# Reading the Interface: A Nanobody on a RelE/ParE-Family Toxin

At the heart of this site is a lysine that the binder meets in two ways. Apolar side chains lie against it, while an acid pairs with its charge. A lysine can accept both, since it has a long greasy stem and a positively charged end. It belongs to a type II toxin-antitoxin system toxin of the RelE/ParE family, from Lachnospiraceae. The binder is a nanobody, a single antibody domain that reaches its target mainly through three loops, CDR1, CDR2 and CDR3.

Target sequence: MNYKIVYSPVAVADMGQAWDEIYEASVDFDIADNYIADLRAKLKTVSKCPKTGERLYYEGIFTGIYYVSHKKYSAFYRIRDGRIEVGRVLYNRSEHISIVIKSMDEE

Starting nanobody: QVQLQESGGGLVQAGGSLRLSCVASGRIYSTDLMVWFRQAPGKERKFVAAIALSVTNYAESVKGRFTISRDNAKNTVHLQMNSLKPEDTAVYYCHSEPDSTDAEYWGKGTQVTVSS

Predicted starting complex, target first:
Amino acid sequence: MNYKIVYSPVAVADMGQAWDEIYEASVDFDIADNYIADLRAKLKTVSKCPKTGERLYYEGIFTGIYYVSHKKYSAFYRIRDGRIEVGRVLYNRSEHISIVIKSMDEE
Amino acid sequence: QVQLQESGGGLVQAGGSLRLSCVASGRIYSTDLMVWFRQAPGKERKFVAAIALSVTNYAESVKGRFTISRDNAKNTVHLQMNSLKPEDTAVYYCHSEPDSTDAEYWGKGTQVTVSS
Repeated sequence: MNYKIVYSPVAVADMGQAWDEIYEASVDFDIADNYIADLRAKLKTVSKCPKTGERLYYEGIFTGIYYVSHKKYSAFYRIRDGRIEVGRVLYNRSEHISIVIKSMDEE
Repeated sequence: QVQLQESGGGLVQAGGSLRLSCVASGRIYSTDLMVWFRQAPGKERKFVAAIALSVTNYAESVKGRFTISRDNAKNTVHLQMNSLKPEDTAVYYCHSEPDSTDAEYWGKGTQVTVSS
């Protein structure tokens, strides 16, 4: 079964921010473009079996949120109604778990 | 049009290795999703591994044992299967979903049989 990948408006903005941060660090358009392309490709690789993504745990309990990572960025998603609903794309250093849960649970 | 042809299946003892190949006769771009599925008799077709660009994903049951790779110059996708188990016995199918179309392409499959 092929799950459709849907990006929320916040996730689209997050990817734009990620692109800017990668460009600022590399000063290279191709590096930034390829990085985002690879992150999107990582999401495509789970589209046939979305539960193969990493599971996000909070205090030892599965949150119902999955993620994939490419280098230092992670894309966080839920599986709903035959879709992969990407809610956030964040730099994966330190304590982003509460931010992800808060922003994706309000849906 | 894309036609997919799998090869490399066969009979192997548990613990052995096989390398499957899927050759495409048509344009396959590095951004296209390429997938291996497998189907045991009387069972549903199940996801095995996927590749797009340089990134990969695996079913939990094969992670660490199987490796998907792509040779863009030869328009070929490979599945290296190591530490094979009887549970891996199935027909293995190559599948492609080009980004630029709604088309889905399937190979005819190659039989892998792992004896104990």

Residues are numbered sequentially along each chain, not by an antibody scheme. The central lysine is the target's K48. In the starting model the binder's L33, V35, F37 and F47 pack on it, H95 hydrogen-bonds to it, and E97 forms a salt bridge with it. Nearby, D99 pairs with the target's K44, and CDR2 lies along the target helix that carries A37, D38 and A41.

The structures are predicted, and each verdict on binding is likewise computed, from how a structure prediction model scored the interface; nothing here was measured. Each step starts from the running best, the best-ranked design so far. Try to guess each outcome before reading the result.

## 1. A52I + D102E

What happens when a CDR2 alanine becomes a larger apolar residue, and a CDR3 acid grows by one carbon? A52 packs on the target's A41. D102 has no steady contact with the target.

Result: The design ranks far worse, so the running best is unchanged. I52 still packs on the target's A41 and adds K44, but elsewhere T31 loses its backbone hydrogen bond to K44, L33 loses K48, and L53 loses A37. The bulk of isoleucine may disturb its neighbors, though D102E changed at the same time.

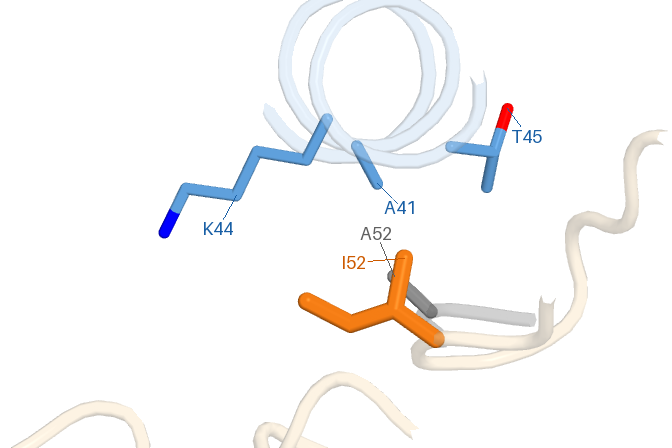
Close-up of A52I, with the old side chain in gray, the new one in orange, and the target's A41, K44 and T45 in blue. Throughout, dashed lines are the polar contacts of just the one model drawn; only those that persist from model to model count as bonds in the text.

## 2. A50Y + S54H

How does the CDR2 loop take two larger, ring-bearing side chains? A50 packs on the target's T45, and S54 only grazes D38.

Result: Predicted affinity falls a long way, and the running best stays. The model finds no reliable placement for this variant, so there are no new contacts to read. Tyrosine is much larger than alanine and may not fit against T45, but the two substitutions cannot be separated.

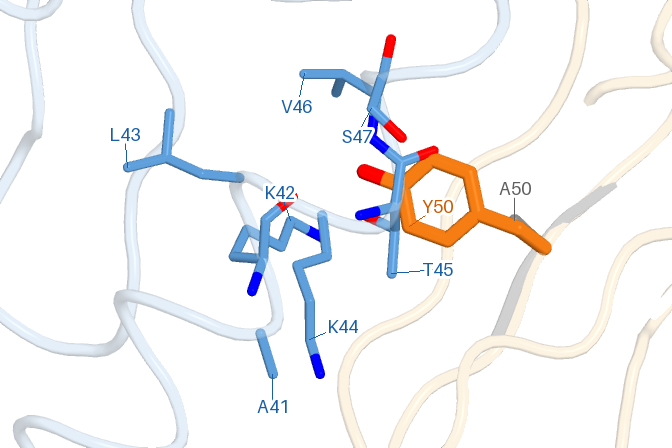
Close-up of A50Y laid onto the earlier design's pose, with the target's A41, K42, L43, K44, T45, V46 and S47.

## 3. A50V + Y58W

What if position 50 gains only a little bulk, while a nearby tyrosine becomes tryptophan? A50 packs on the target's T45, and Y58 makes slight contact with T52.

Result: This is a large predicted loss, and the substitutions are dropped. Again the binding pose cannot be trusted. Valine is a modest enlargement, so space at position 50 may be tight, although Y58W could share the blame.

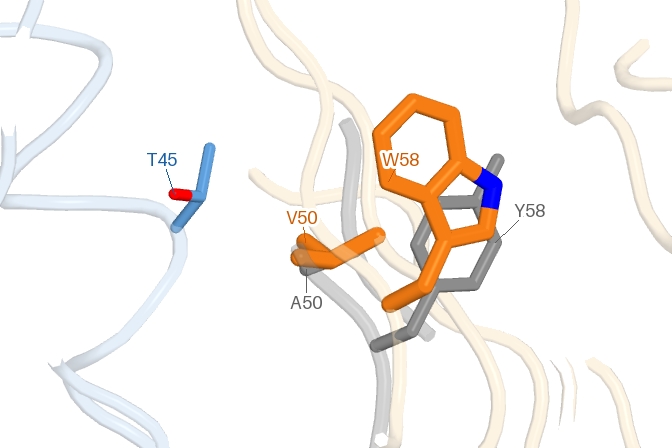
Close-up of A50V and Y58W, with the target's T45.

## 4. L33Y + D99T

What follows when a CDR1 leucine becomes aromatic and a CDR3 acid becomes a neutral polar residue? L33 packs on the target's K44 and K48, and D99 forms a salt bridge with K44.

Result: The variant ranks far worse, and the running best is kept. No dependable pose emerges. Threonine has no charge to offer the K44 lysine, which is one likely cost; the share due to L33Y is unknown.

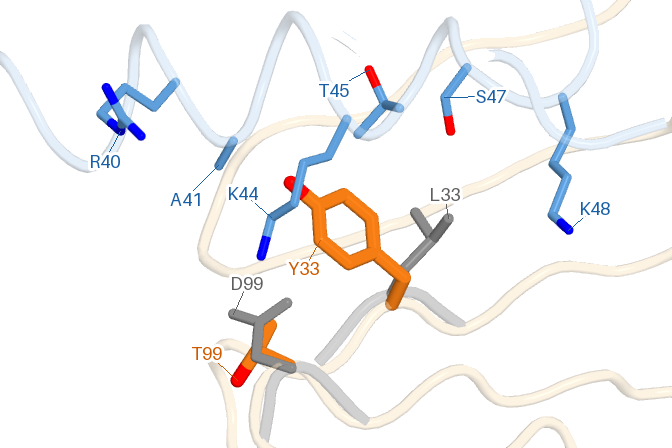
Close-up of L33Y and D99T laid onto the earlier design's pose, with the target's R40, A41, K44, T45, S47 and K48.

## 5. S54F + E104D

Does an aromatic side chain at the tip of CDR2 suit this target, alongside a shorter acid in CDR3? S54 brushes D38, and E104 brushes K48.

Result: It is predicted to bind worse, so neither substitution is carried forward. F54 and D104 both end without steady contacts, while A52 gains packing on the target's K44. Phenylalanine offers nothing polar or charged to the acidic D38, which may contribute.

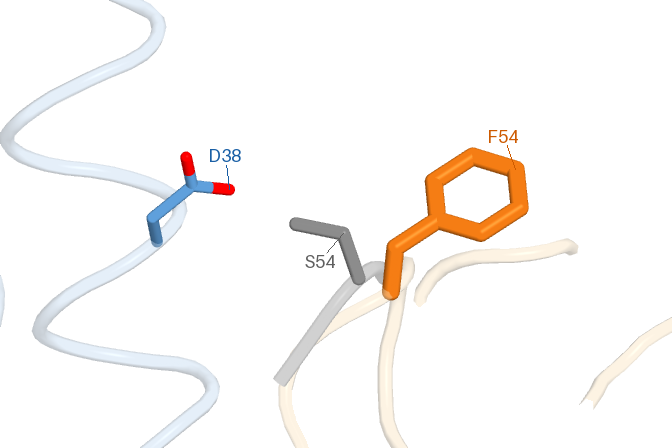
Close-up of S54F, with the target's D38.

## 6. L53M + S54R

What does a positive charge do at position 54 when its CDR2 neighbor changes from leucine to methionine? L53 packs on the target's A37, D38 and A41, while S54 makes only slight contact with D38.

Result: The variant ranks better and becomes the running best, with M53 and R54. M53 keeps only A41, a narrower contact than leucine had. R54 packs on the target's N34 and D38 and forms a salt bridge with D38. Opposite charges make that pairing sensible, but this step alone does not show which substitution brings the gain.

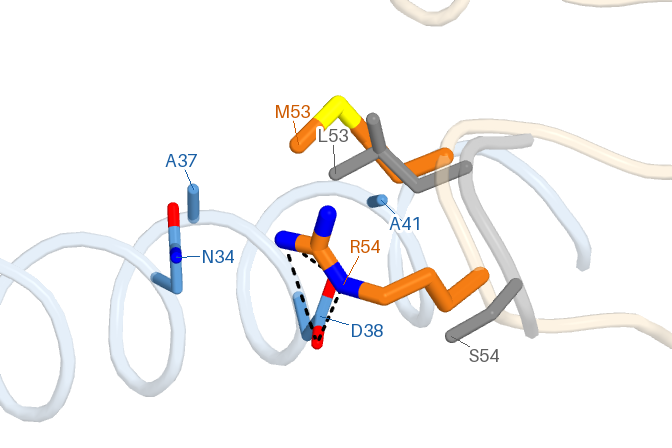
Close-up of L53M and S54R, with the target's N34, A37, D38 and A41.

## 7. L33E + E97L

What if the acid and the leucine trade places between CDR1 and CDR3? L33 packs on the target's K44 and K48. E97 hydrogen-bonds to N2, and both packs on and forms a salt bridge with K48.

Result: Predicted affinity drops sharply, and the running best is retained. The model no longer settles on a pose. An acid at position 33 might have been expected to suit two lysines, so the charge balance alone does not explain the result; the swap removes both an apolar contact and an established ion pair.

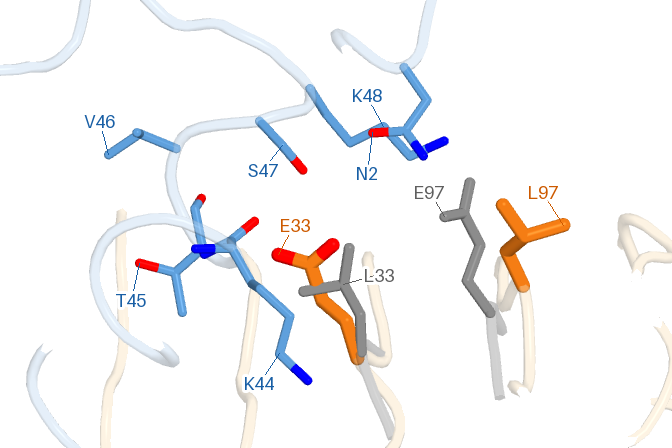
Close-up of L33E and E97L laid onto the earlier design's pose, with the target's N2, K44, T45, V46, S47 and K48.

## 8. L33K + R54S

How does the interface respond to a lysine in CDR1 and the return of serine at position 54? L33 packs on the target's K44 and K48, and R54 packs on N34 and D38 with a salt bridge to D38.

Result: The variant is predicted to bind far worse and is set aside. Its pose is unreliable. Lysine at 33 would put a positive charge beside two positive target residues, a plausible source of repulsion, while R54S also gives up an ion pair.

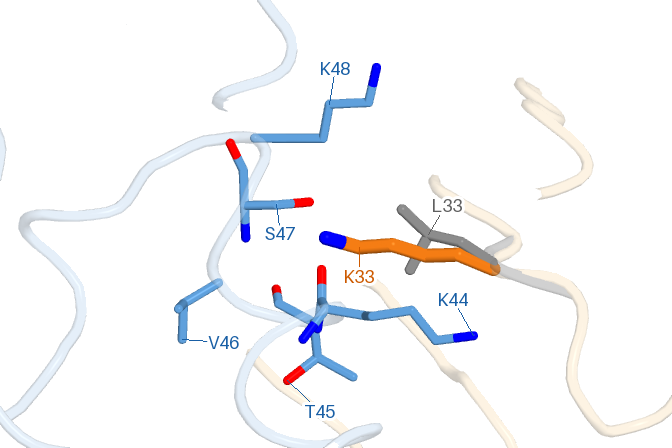
Close-up of L33K laid onto the earlier design's pose, with the target's K44, T45, V46, S47 and K48.

## 9. L33I + E97R

What happens when L33 becomes its close relative isoleucine while E97 reverses its charge? L33 packs on the target's K44 and K48. E97 reaches N2 through a hydrogen bond and K48 through packing and a salt bridge.

Result: This step ranks far worse, and the running best does not move. No pose can be relied on. Arginine facing K48 sets like charges together, which probably hurts; whether isoleucine also does harm is not isolated.

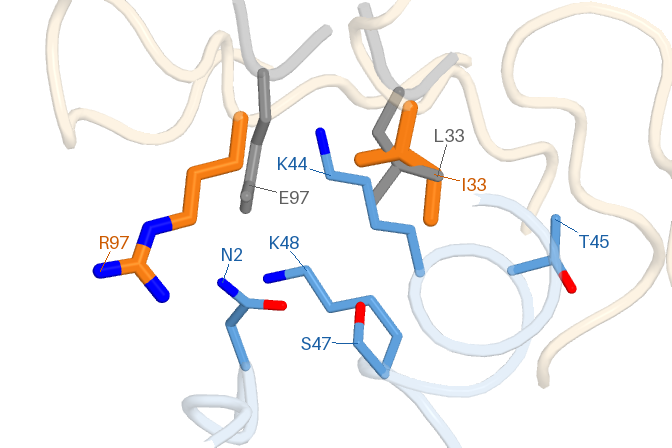
Close-up of L33I and E97R, with the target's N2, K44, T45, S47 and K48.

## 10. T31S + R54S

What if serine takes both a CDR1 position and the CDR2 position now held by arginine? T31 makes a hydrogen bond to the target's K44 through its backbone. R54 packs on N34 and D38 and forms a salt bridge with D38.

Result: Predicted affinity is about level, and the running best is kept as it was. S31 retains the backbone hydrogen bond to K44, and S54 now hydrogen-bonds to D38. That polar contact may partly make up for the lost ion pair.

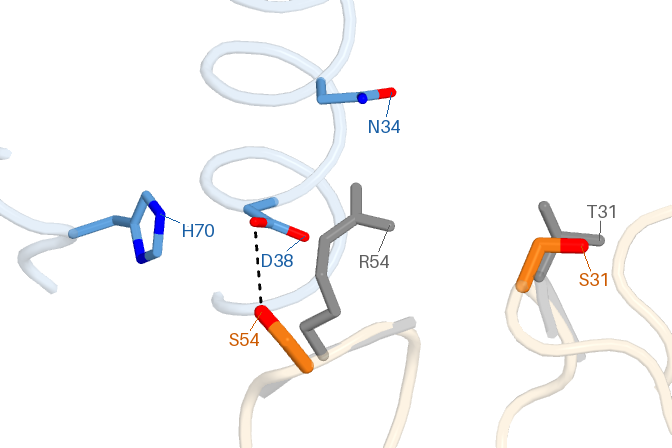
Close-up of R54S and T31S, with the target's N34, D38 and H70.

## 11. L33K + R54H

How does lysine at position 33 fare when histidine, rather than serine, stands at 54? L33 packs on the target's K44 and K48. R54 packs on N34 and D38, with its salt bridge to D38.

Result: There is a large predicted loss, and neither substitution is kept. The variant has no trustworthy pose. Step 8 also carried L33K and fell just as heavily in rank, whereas step 10 replaced R54 without a clear change, so suspicion falls mainly on lysine meeting lysines, without proof.

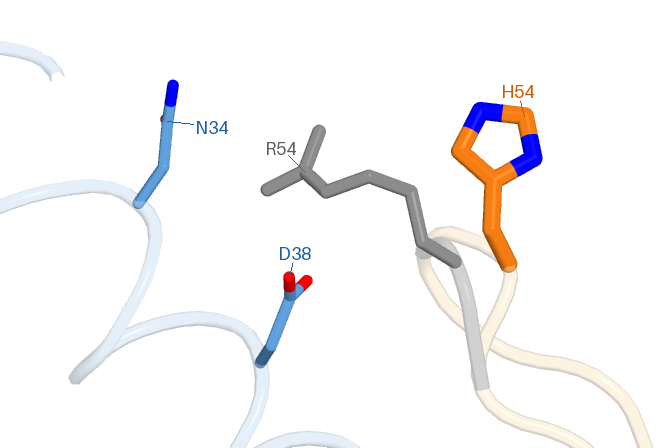
Close-up of R54H laid onto the earlier design's pose, with the target's N34 and D38.

## 12. A52S + R54K

Is one positive side chain as good as another at position 54, with a small polar residue at 52? A52 packs on the target's A41. R54 packs on N34 and D38 and forms a salt bridge with D38.

Result: The design ranks worse, and the running best stands. S52 still packs on A41, but K54 just grazes D38. Lysine keeps arginine's positive charge, so charge by itself does not secure this contact in the model. The effect of A52S is not separated out.

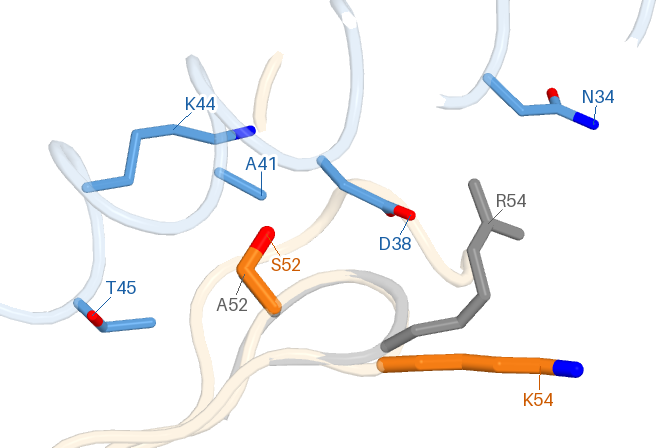
Close-up of R54K and A52S, with the target's N34, D38, A41, K44 and T45.

## 13. T31I + L33T

What if CDR1 becomes apolar at position 31 and polar at position 33? T31 hydrogen-bonds to the target's K44 through its backbone, while L33 packs on K44 and K48.

Result: Predicted affinity decreases greatly, and both substitutions are left behind. I31 has no steady contact, and T33 has only a faint one with K44. Threonine is smaller and more polar than leucine, which fits the loss of packing, though T31I came with it.

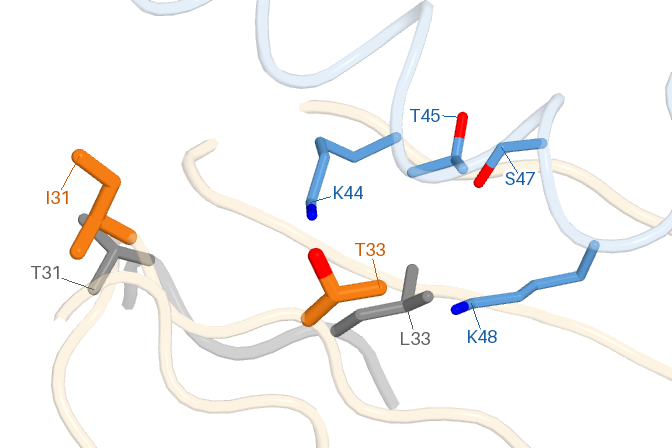
Close-up of L33T and T31I, with the target's K44, T45, S47 and K48.

## 14. M53L + A59V

What does leucine do back at position 53, with a slightly larger apolar residue at 59? M53 packs on the target's A41, and A59 lightly touches T52.

Result: There is a predicted gain, and this variant is the new running best, now with L53, R54 and V59. L53 packs on both A37 and A41, while V59 makes the same light contact as before. Leucine's apolar side chain suits two alanines, but A59V cannot be ruled out as a contributor.

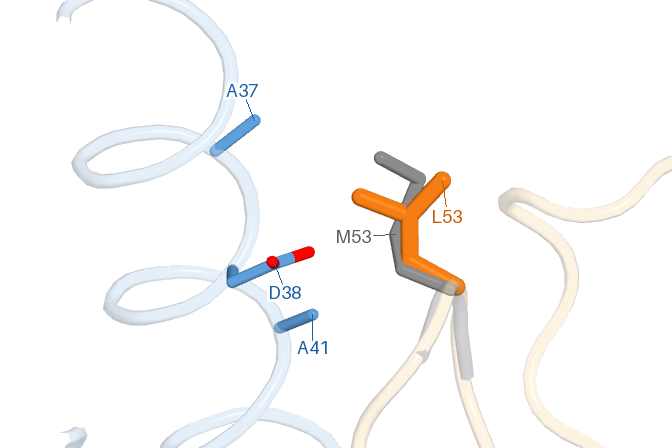
Close-up of M53L, with the target's A37, D38 and A41.

## 15. V55G + Y58H

What is the effect of stripping the side chain from V55 while exchanging one ring for another at 58? V55 packs on the target's D38, A41 and K42, and Y58 has a slight contact with T52.

Result: The variant is predicted to bind worse, so the running best remains. G55 barely meets K42 and T45, and H58 touches T52 as lightly as before. Other packing goes too: R54 on N34, N57 on V46, and E97 on K48. Glycine has no side chain to fill valine's place, a likely part of the loss.

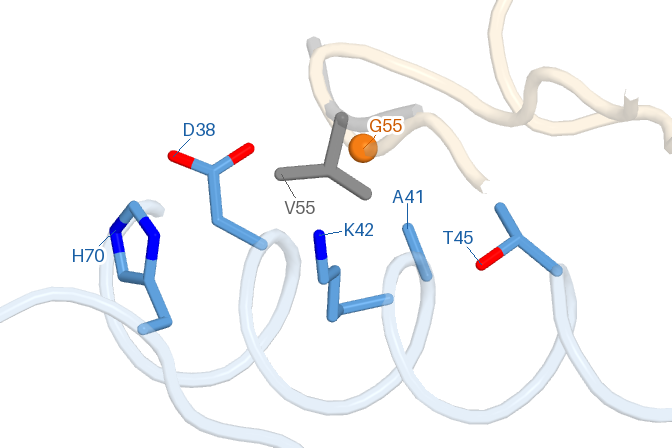
Close-up of V55G, with the target's D38, A41, K42, T45 and H70.

## 16. A50P + L53I

How do proline at position 50 and isoleucine at 53 suit CDR2? A50 packs on the target's T45, and L53 packs on A37 and A41.

Result: The design ranks far worse and is not adopted. The model gives no pose worth interpreting. Proline is more rigid than alanine and may upset the loop, but L53I is untested on its own.

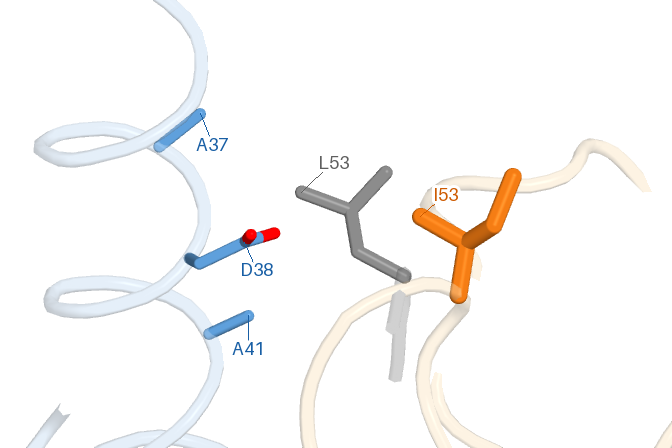
Close-up of L53I laid onto the earlier design's pose, with the target's A37, D38 and A41.

## 17. E97Y + D99Q

What happens when both CDR3 acids facing lysines become uncharged? E97 hydrogen-bonds to the target's N2, packs on N2 and K48, and forms a salt bridge with K48. D99 forms a salt bridge with K44.

Result: Predicted affinity falls steeply, and the running best is untouched. Y97 packs on N2 but no longer holds K48, and Q99 only skims K44. N57 also loses its packing on V46. Losing two negative charges beside two lysines is the likely reason.

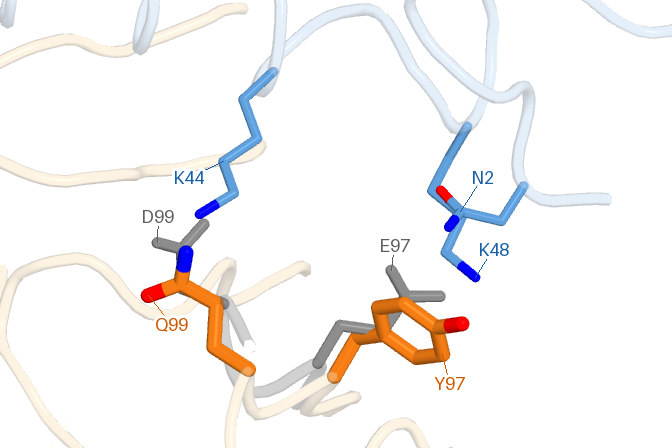
Close-up of E97Y and D99Q, with the target's N2, K44 and K48.

## 18. T31A + H95V

What if two residues that hydrogen-bond to lysines become small or medium apolar ones? T31 uses its backbone to reach the target's K44, and H95 hydrogen-bonds to K48.

Result: The variant ranks better and replaces the running best. Yet A31 only brushes K44, V95 has no steady contact, and E97 loses its packing on K48. L33 gains packing on T45. One new contact against several losses does not account for the predicted gain, so the cause stays open.

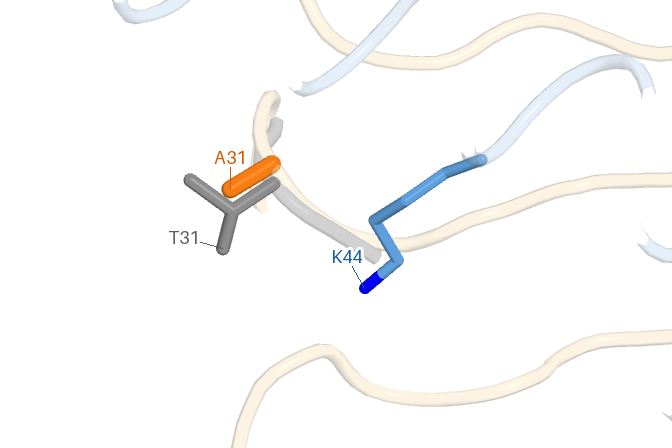
Close-up of T31A, with the target's K44.

## The best design

The design from step 18 is the best overall. It differs from the start by T31A + S54R + A59V + H95V, and it ranks far better than the starting nanobody.

Final nanobody: QVQLQESGGGLVQAGGSLRLSCVASGRIYSADLMVWFRQAPGKERKFVAAIALRVTNYVESVKGRFTISRDNAKNTVHLQMNSLKPEDTAVYYCVSEPDSTDAEYWGKGTQVTVSS

Its modelled interface is confident. Around the target's K48 it keeps the packing of L33, V35, F37 and F47 and the salt bridge from E97. D102 now pairs with the target's K4 and E104 with K48, although neither binder residue was changed.

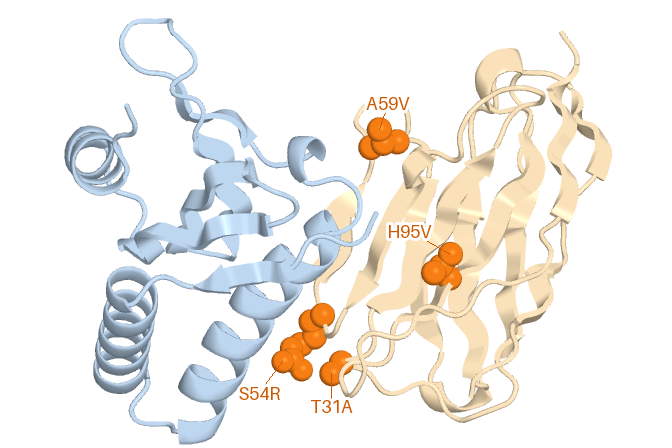
The whole final complex, with the target in pale blue, the binder in pale orange, and the side chains that differ from the start as orange spheres.

## What this target wants from a binder

The predictions favor an apolar patch ringed by acids. Leucine at 33 is the clearest preference: tyrosine, glutamate, lysine, isoleucine and threonine all appear in steps that rank far worse. Each had a partner substitution, so the pattern is strong but not proof. V35, F37 and F47 pack on K48 as well, but were never varied.

In CDR3, the predictions favor acids at 97 and 99, facing the target's K48 and K44. Leucine, arginine and tyrosine at 97, and threonine and glutamine at 99, all came with large predicted losses, again in pairs. Avoid neutral or positive residues there. The hydrogen bond from H95 seems dispensable, since valine joined a gain.

In CDR2, keep alanine at 50, where valine, tyrosine and proline all came with steep predicted losses. Alanine is also the safer choice at 52. Leucine at 53 suits the target's A37 and A41; methionine appeared in one improved design, but the return to leucine came with a further gain. Valine at 55 supplies packing that glycine lacks.

Position 54 is more forgiving. Arginine pairs with the target's D38 and is in the best design, yet serine, together with T31S, ranked about the same. Phenylalanine and lysine fared worse in their steps. T56 and N57 also hold the target, through a backbone hydrogen bond and a polar side chain respectively, and remain untested.